# Substitutions in an antibody Fv against a RelE/ParE family toxin

Our target is a type II toxin-antitoxin system RelE/ParE family toxin from the Parcubacteria group: MFEISFDSRALKDLQTIPRQSALLLSKVLAIMEGNPFAPELRVKKLEDPLVGYRVRKGDYRILFEVVGKKVFVYAIRHRKDAYR

Our starting Fv, numbered sequentially along each chain, is: VH: DVQLQESGPSLVKPSQTLSLTCSVTGDSITNNAWSWIRKFPGNRLEYMGFVFFRGLAIYNPSLKSRISITRDTSKNQYYLDLNSVTTEDTATYYCANGEDDYWGQGTLVTVSA VL: DIVLTQSPATLSVTPGNSVSLSCRASQSVGNALHWYQQKSHESPRLLIKYAKTLESGIPSRFSGSGSGTDFTLSINSVETEDFGMYFCQQLGRFPETFGGGTKLEIK

Modelled complex:
């Protein structure tokens, strides 16, 4: 029931992601459409200076904010690069 | 068992758009990533791109201005459109699932005047 | 783009003997390398995934080894149905790329 949208930078992040990771992330994104805070996602709130929340899957993290029924994905980061 | 089947024209003229369909049975198109790969004369393989979550697609940069991969979940199909083809696009085109363990049989597309 | 170099280009073998096929990557791909077999007029068949994992339904005479830049596909006691083309594919770095292939033929 949530609408997922991507910032242009997050879309660019996806363009170079390995296919195996894209597959894993798509399963996470599908769960987030039902509930972005579903227990199985183990969502964590980000601390300053980062904004919003993150979900980790495999080598990648999805960074997002939630406003009403919209999930705004603003970055997809490799775990080695997550705080850049 | 997942099965993939390519369909489309076997002959396309230069400058036209090459359009292919992959029909998927045994799995929902929404549950995976779905690829297009081609094999040129001389046995060179090229990974073209894939479509996944909500129709987002990722393309080989060598093709990005010419390629479009889309899907239709109601038909359980996904598609390749390759614009402005030349004779160098003559190849056997394959569709495959995201894990690479199921491939279509391949379809030869010849680009010729 | 990562270049995968397969060697030898052609390998002639008598059935019953064992062979090793090489795939070398221009940069490290970790373990993200698959091996395929392709016979004439057929689609590629996945044999080994992630360098070492035998795909379900593939005979145990096939095995994979290596990591980083150097990878090997081994076939113990080659059978007549094993003749054909063998390709490696890397999926560690975008865009994914394939090697040029090794033709395994009867001696």
């Amino acid at each position: 029931m949530f609408e997922i949208s991507f910032d242009s930078r997050a879309l660019k992040d996806l363009q170079t992601i390995p296919r195996q990771s894209a597959l894993l992330l798509s399963k996470v994104l599908a769960i987030m459409e039902g509930n972005p805070f579903a227990p199985e996602l183990r969502v964590k709130k980000l601390e300053d200076p980062l904004v919003g929340y993150r979900v980790r899957k495999g080598d990648y993290r999805i960074l997002f904010e939630v406003v009403g029924k919209k999930v705004f994905v603003y970055a997809i980061r490799h775990r080695k690069d997550a705080y850049r | 068992d997942v099965q993939l089947q390519e369909s489309g024209p076997s002959l396309v003229k230069p400058s036209q758009t090459l359009s292919l369909t992959c029909s998927v049975t045994g799995d929902s198109i929404t549950n995976n990533a779905w690829s297009w790969i081609r094999k040129f004369p001389g046995n060179r393989l090229e990974y073209m791109g894939f479509v996944f979550f909500r129709g987002l697609a990722i393309y080989n940069p060598s093709l990005k201005s010419r390629i479009s991969i889309t899907r239709d979940t109601s038909k359980n199909q996904y598609y390749l459109d390759l614009n402005s083809v030349t004779t160098e696009d003559t190849a056997t085109y394959y569709c495959a699932n995201g894990e690479d363990d199921y491939w279509g049989q391949g379809t030869l597309v010849t680009v010729s005047a | 783009d990562i270049v995968l170099t397969q060697s030898p280009a052609t390998l002639s073998v008598t059935p019953g003997n064992s062979v090793s096929l090489s795939c070398r990557a221009s940069q490290s791909v970790g373990n993200a390398l698959h091996w395929y077999q392709q016979k004439s007029h057929e689609s590629p068949r996945l044999l080994i995934k992630y360098a070492k994992t035998l795909e379900s339904g593939i005979p145990s005479r096939f095995s994979g080894s290596g990591s980083g830049t150097d990878f090997t596909l081994s076939i113990n006691s080659v059978e007549t149905e094993d003749f054909g083309m063998y390709f490696c594919q890397q999926l560690g770095r975008f865009p994914e790329t394939f090697g040029g292939g090794t033709k395994l033929e009867i001696k």

All the structures and binding effects we discuss are predicted by computation, and none is measured in a laboratory.

## Heavy F52L

We begin in CDR-H2, where heavy F52 rests against A22 on a target helix, and we replace it with leucine. This substitution is predicted to be harmful. Leucine only grazes target A22, L23 and S26, and contacts shift elsewhere in the interface. The broad aromatic ring probably covers this surface better than a smaller, branched side chain, so we keep it.

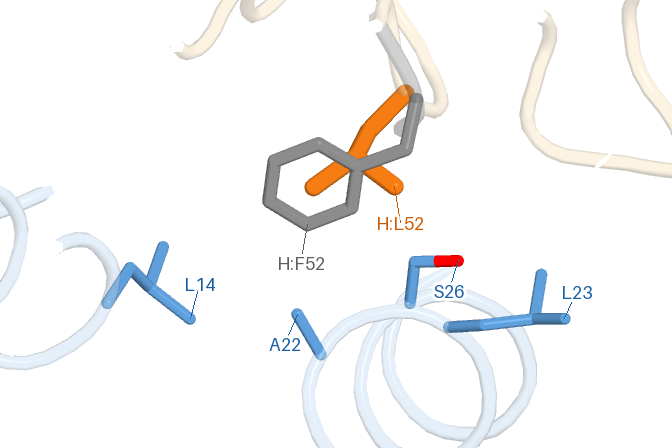
Heavy F52L near target L14, A22, L23 and S26, with the old side chain in gray, the new one in orange and target residues in blue. Dashes in these pictures mark polar contacts in a single prediction; the discussion ignores those that don't recur across predictions.

## Heavy F50M

In the same loop, heavy F50 lies against target R19 and A22. Here we try methionine. The prediction is deleterious, and F50 stays. Methionine makes no lasting contact with the target. Although both residues are hydrophobic, a flexible chain seems a poor replacement for a rigid, flat surface beside the arginine.

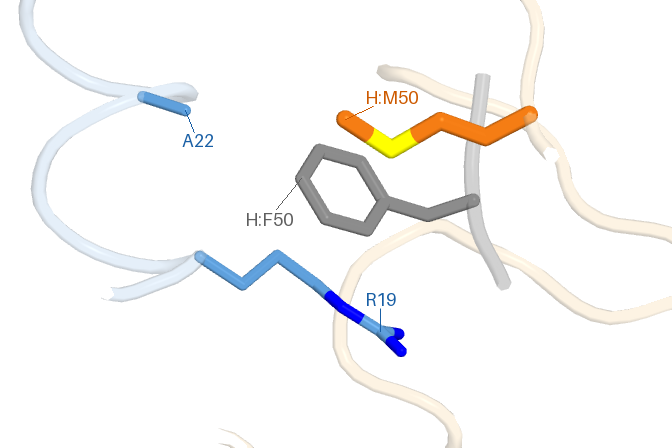
Heavy F50M with target R19 and A22.

## Heavy N32Q

Over in CDR-H1, heavy N32 just brushes target L23. Glutamine keeps the amide and extends it by one carbon. This candidate is predicted to be neutral, and we leave it behind. The longer side chain finds no stable partner, and presumably there was little to lose.

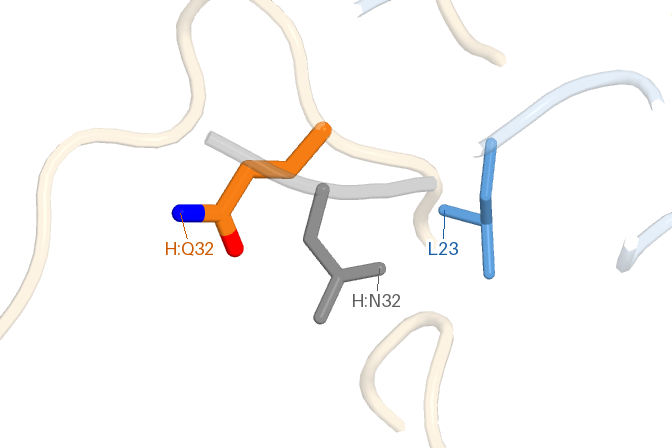
Heavy N32Q with target L23.

## Heavy G98W

Heavy G98, in CDR-H3, makes only glancing contact with target R19. We go from the smallest residue to the largest, tryptophan. The substitution is predicted to be severely harmful, and we discard it. The complex can no longer be modelled with confidence, so we have no new contacts to interpret. The bulky double ring may simply exceed the space beside R19.

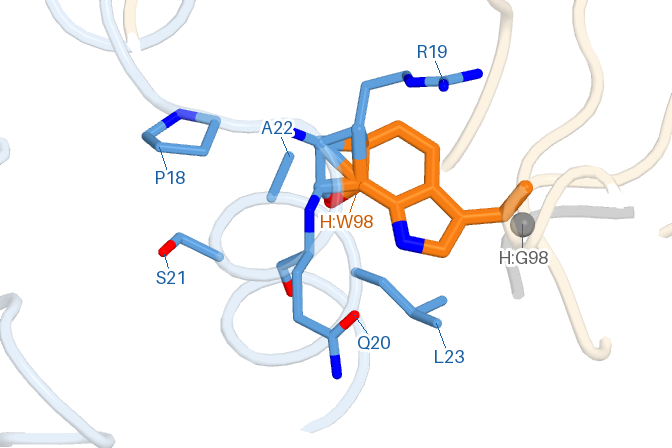
Heavy G98W beside the target stretch from P18 to L23.

## Heavy A57T

Back in CDR-H2, heavy A57 has no regular contact with the target. What happens with threonine? It is predicted to be beneficial, and this candidate becomes the best design so far.

Threonine makes no regular contact either. Elsewhere, the heavy G98 backbone gains a hydrogen bond to target R19, while those from heavy S35 to R19 and light Y50 to target Q20 disappear. The contacts don't clearly explain the gain, though a beta-branched residue might steady the loop.

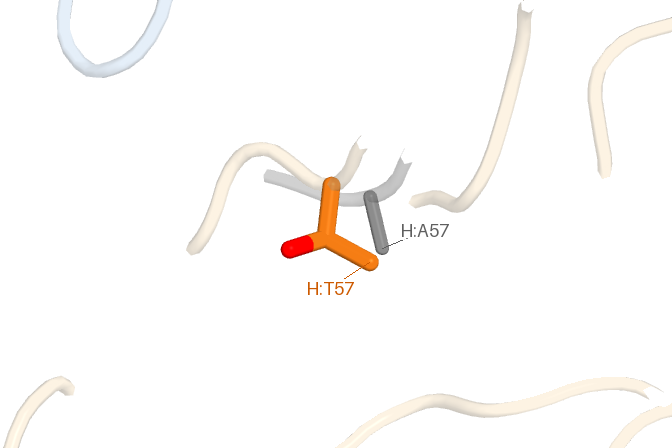
Heavy A57T, with no target residue close enough to be drawn.

## Heavy R54D

With T57 in place, we turn to heavy R54, which forms a salt bridge with target E33. Aspartate shortens the side chain and reverses its charge. We get a strongly deleterious prediction, so the arginine stays. No reliable arrangement of the complex emerges. A likely reason is that we have removed an attraction and brought one negative charge toward another.

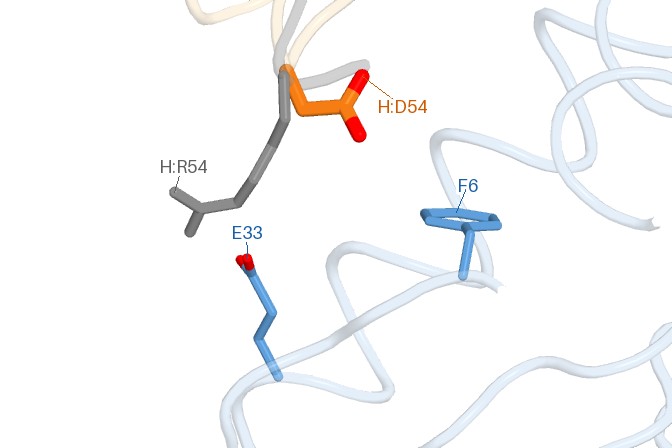
Heavy R54D with target F6 and E33.

## Light F94Q

Now to CDR-L3, where light F94 leans on target T16 and I17, at the point where a helix gives way to a loop. We substitute glutamine. This is predicted to be helpful, and Q94 joins heavy T57 in the best design so far.

Glutamine keeps the contact with T16 and hydrogen-bonds to the backbone of I17. An available backbone group probably suits an amide better than a phenyl ring, which cannot make that bond. Other contacts appear too: heavy F52 reaches target L14, the heavy T57 backbone bonds to target Q15, and heavy S35 regains its bond to R19.

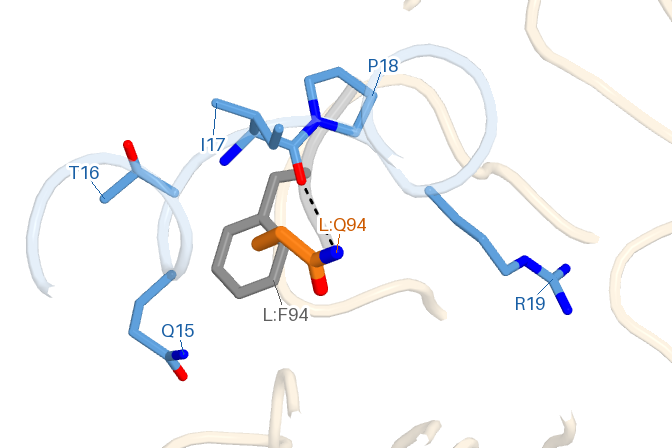
Light F94Q beside target Q15, T16, I17, P18 and R19.

## Light Y50S

In the best design so far, light Y50 in CDR-L2 lies against target Q20 and again hydrogen-bonds to it. Serine retains a hydroxyl but removes the ring. The change is predicted to be harmless, though without a gain we keep tyrosine. Serine has no consistent contact with the target, which suggests that the interaction with Q20 contributes little.

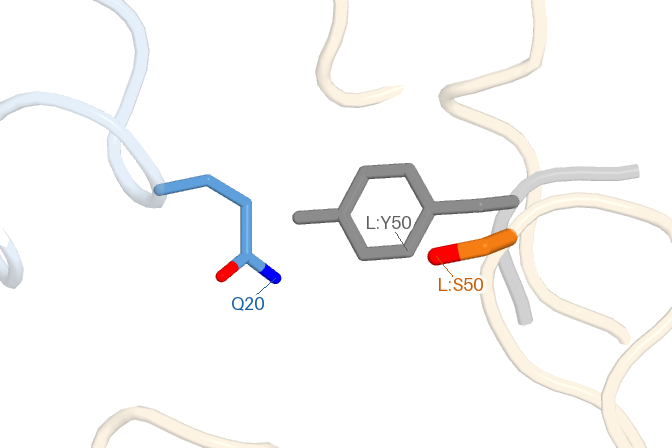
Light Y50S with target Q20.

## Heavy G98L

We return to heavy G98, now lightly touching target R19 and L23, and try leucine. The predicted effect is beneficial, so L98 is added to the best design so far.

Leucine settles against R19, and that arginine's surroundings reorganize. Heavy A33 and E99 come into contact with it, while heavy S35 and Y47 let go. Heavy F52 also reaches target S26. Remember that arginine has a hydrocarbon stalk beneath its charged tip. Leucine plausibly fills space beside it that glycine leaves empty and tryptophan overfills.

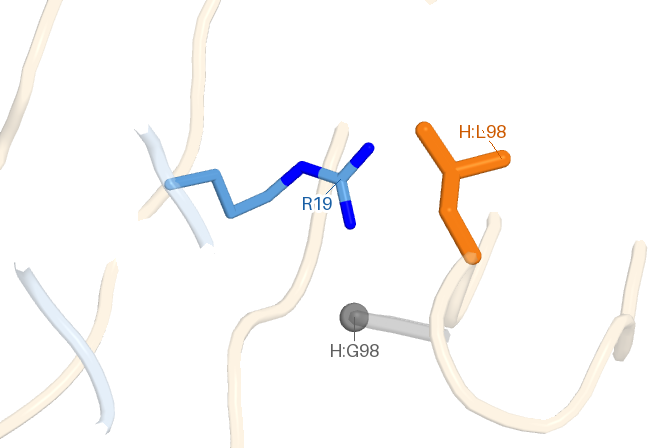
Heavy G98L with target R19, showing the old binder laid onto the new pose.

## Light Y50R

Light Y50 still hydrogen-bonds to target Q20, and this time we replace it with a long, positively charged arginine. The candidate comes out as neutral in the prediction and is not carried forward. Arginine makes its own hydrogen bond to Q20. Taken with serine, this suggests that keeping or losing that bond matters little.

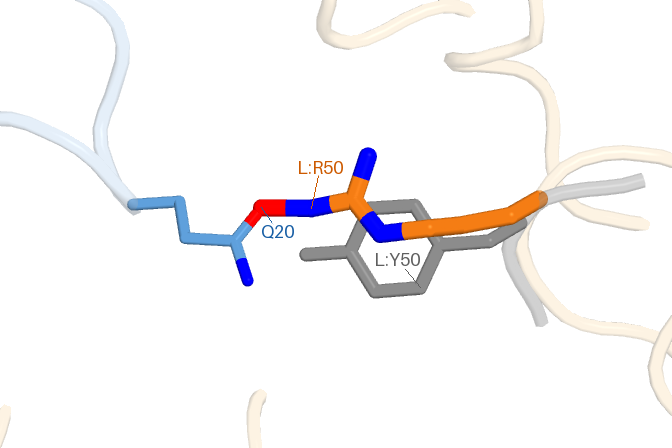
Light Y50R with target Q20.

## Heavy F52I

By now, heavy F52 spans target L14, A22 and S26. We try isoleucine, which is hydrophobic and branches close to the backbone. It is predicted to be deleterious, and phenylalanine remains. Isoleucine holds on to A22 alone, and the bond from light Y50 to target Q20 is also lost. As with leucine, the side chain seems to lack the ring's reach across this patch.

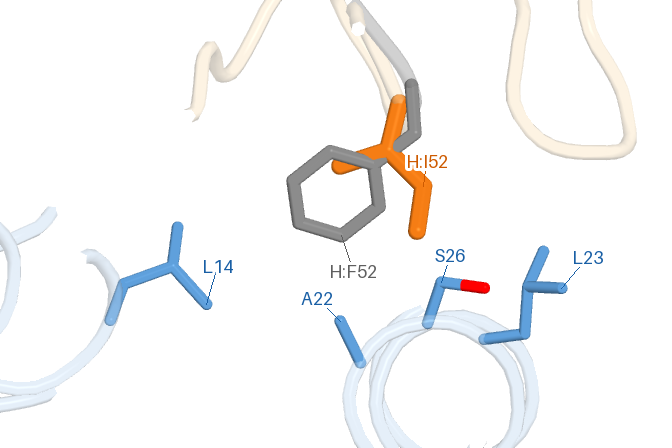
Heavy F52I with target L14, A22, L23 and S26.

## Light Y50W

Next we replace light Y50, the hydrogen-bonding partner of target Q20, with tryptophan. The larger ring is predicted to be harmless but no improvement, so we stay with tyrosine. Tryptophan rests against Q20 without the hydrogen bond. Small, charged and bulky residues have now fared alike here, so this site appears permissive.

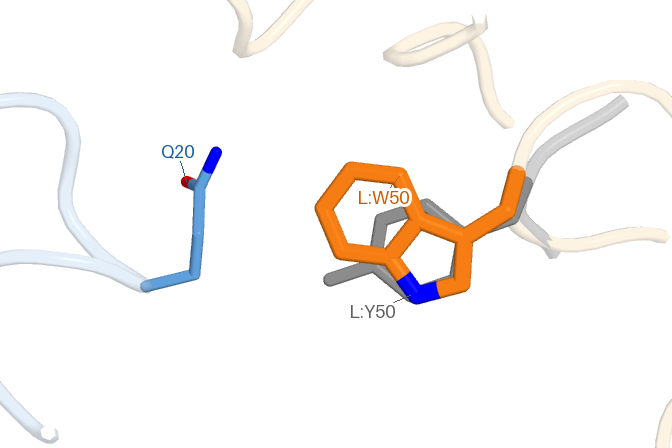
Light Y50W with target Q20.

## Heavy L98M

Heavy L98 sits against target R19. Methionine offers similar volume in an unbranched chain. The predicted result is neutral, and we retain leucine. Methionine preserves the contact, while heavy Y47 recovers a hydrogen bond to R19 and light E96 fits more closely against it. A medium-sized hydrophobic residue seems to be what counts, with some freedom in shape.

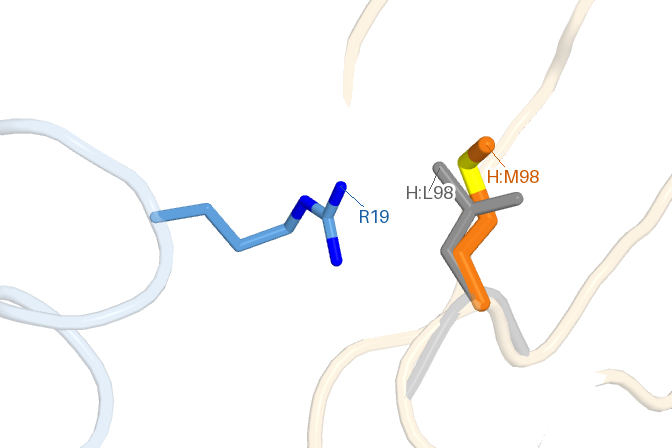
Heavy L98M with target R19.

## Light E96A

Light E96, in CDR-L3, forms a salt bridge with target R19. Alanine removes its charge and most of its length. This substitution is predicted to be very harmful, and we drop it.

Alanine has no persistent target contact. Heavy A33 loses R19, heavy F50 loses target A22, and heavy L56 trades target L14 for L11. Some contacts form, including a heavy S35 hydrogen bond to R19, but apparently they cannot compensate. The glutamate probably both balances the arginine's charge and holds it in position.

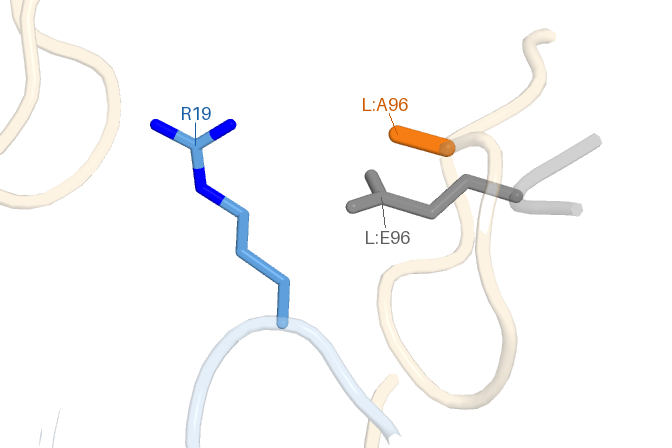
Light E96A with target R19.

## Heavy F53Y

Heavy F53, in CDR-H2, covers target S26, L29, A30 and E33 along a helix. Tyrosine adds a hydroxyl to its ring. We see a neutral prediction, and F53 stays. Tyrosine hydrogen-bonds to E33 and reaches F6 on a target strand, but it gives up A30, and heavy F52 loses S26. These gains and losses may roughly cancel.

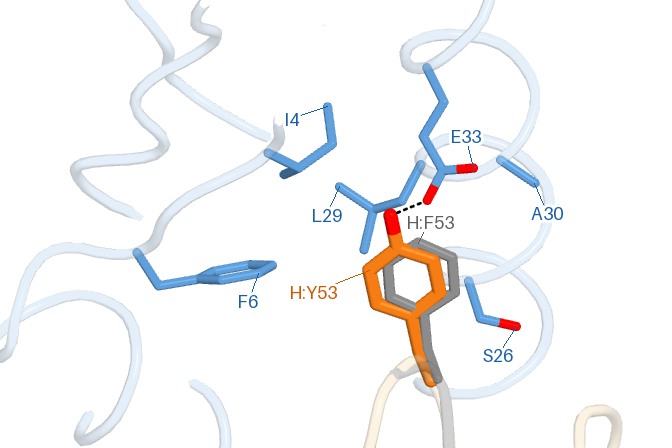
Heavy F53Y with target I4, F6, S26, L29, A30 and E33.

## Heavy I58V

Further along CDR-H2, heavy I58 nestles against target L14 and Q15. Valine is one carbon smaller. Trimming the side chain is predicted to be harmless, with no advantage that would displace isoleucine. Valine keeps the same partners, so the extra carbon appears dispensable. Elsewhere, light Y50 loses its bond to target Q20.

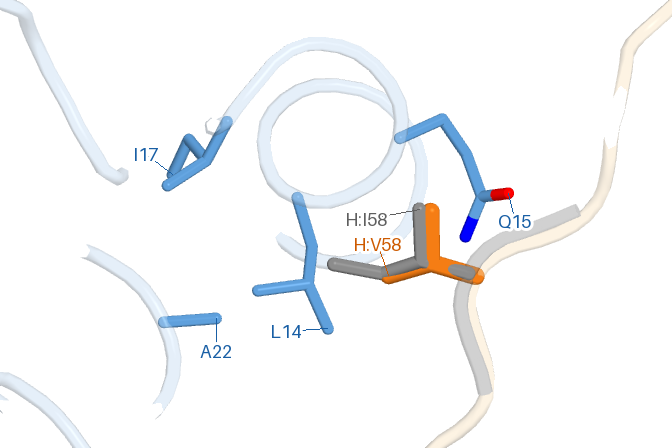
Heavy I58V with target L14, Q15, I17 and A22.

## Light E96D

We come back to light E96 and its salt bridge with target R19. Aspartate keeps the negative charge on a shorter side chain. The prediction is strongly deleterious, so glutamate remains.

Aspartate still forms the salt bridge and lies close against R19. However, heavy A33 loses target R19 and L23, and heavy F50 loses A22. Perhaps reaching the shorter acid pulls the target out of register with the heavy chain. Together with alanine, this suggests that both charge and length matter.

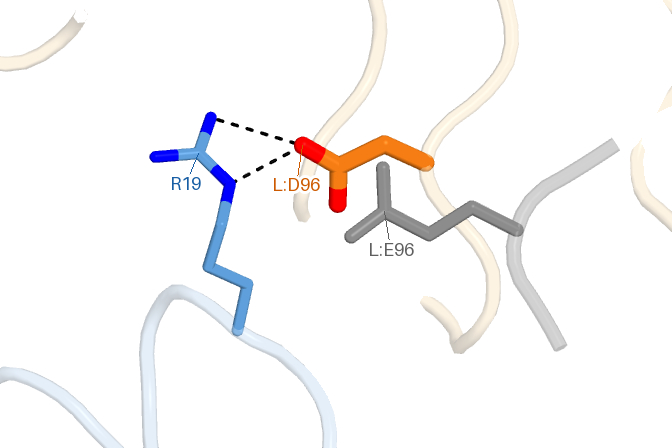
Light E96D with target R19.

## What this target wants from a binder

The best design overall carries heavy A57T + heavy G98L + light F94Q. It is predicted to be far better than our starting point, and its interface is modelled with confidence.

Its sequence is: VH: DVQLQESGPSLVKPSQTLSLTCSVTGDSITNNAWSWIRKFPGNRLEYMGFVFFRGLTIYNPSLKSRISITRDTSKNQYYLDLNSVTTEDTATYYCANLEDDYWGQGTLVTVSA VL: DIVLTQSPATLSVTPGNSVSLSCRASQSVGNALHWYQQKSHESPRLLIKYAKTLESGIPSRFSGSGSGTDFTLSINSVETEDFGMYFCQQLGRQPETFGGGTKLEIK

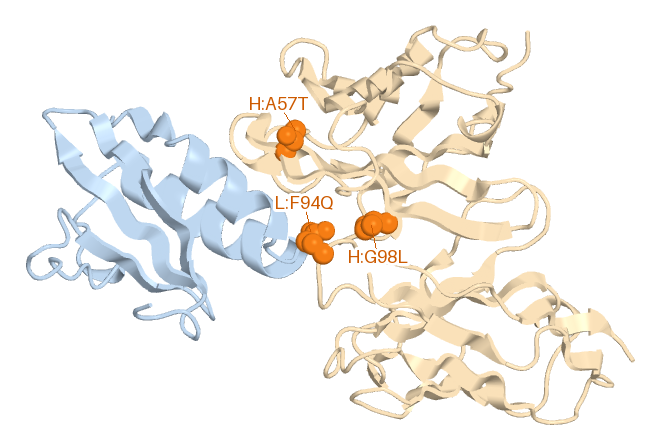
The whole final complex, with the target in pale blue, the binder in pale orange and the side chains that differ from the start as orange spheres.

So what do the predictions favor? First, they favor a close-fitting pocket for target R19, with glutamate at light 96, phenylalanine at heavy 50, and leucine or methionine at heavy 98. Heavy A33 and a salt bridge from heavy E99 complete that pocket, although neither is varied here.

Second, they favor CDR-H2 spread across the target's helical surface. That means phenylalanine at heavy 52, phenylalanine or tyrosine at heavy 53, and arginine at heavy 54 facing target E33. Isoleucine or valine suits heavy 58, and threonine is preferred to alanine at heavy 57, probably for an indirect reason.

Third, they favor glutamine at light 94, where it can bond to the backbone of target I17. Light 50 tolerates varied side chains, and heavy 32 accepts either amide.

The predictions argue against exchanging the rings at heavy 50 and 52 for the nonaromatic side chains we tried. They weigh most heavily against tryptophan at heavy 98, aspartate at heavy 54, and shortening or removing the acid at light 96.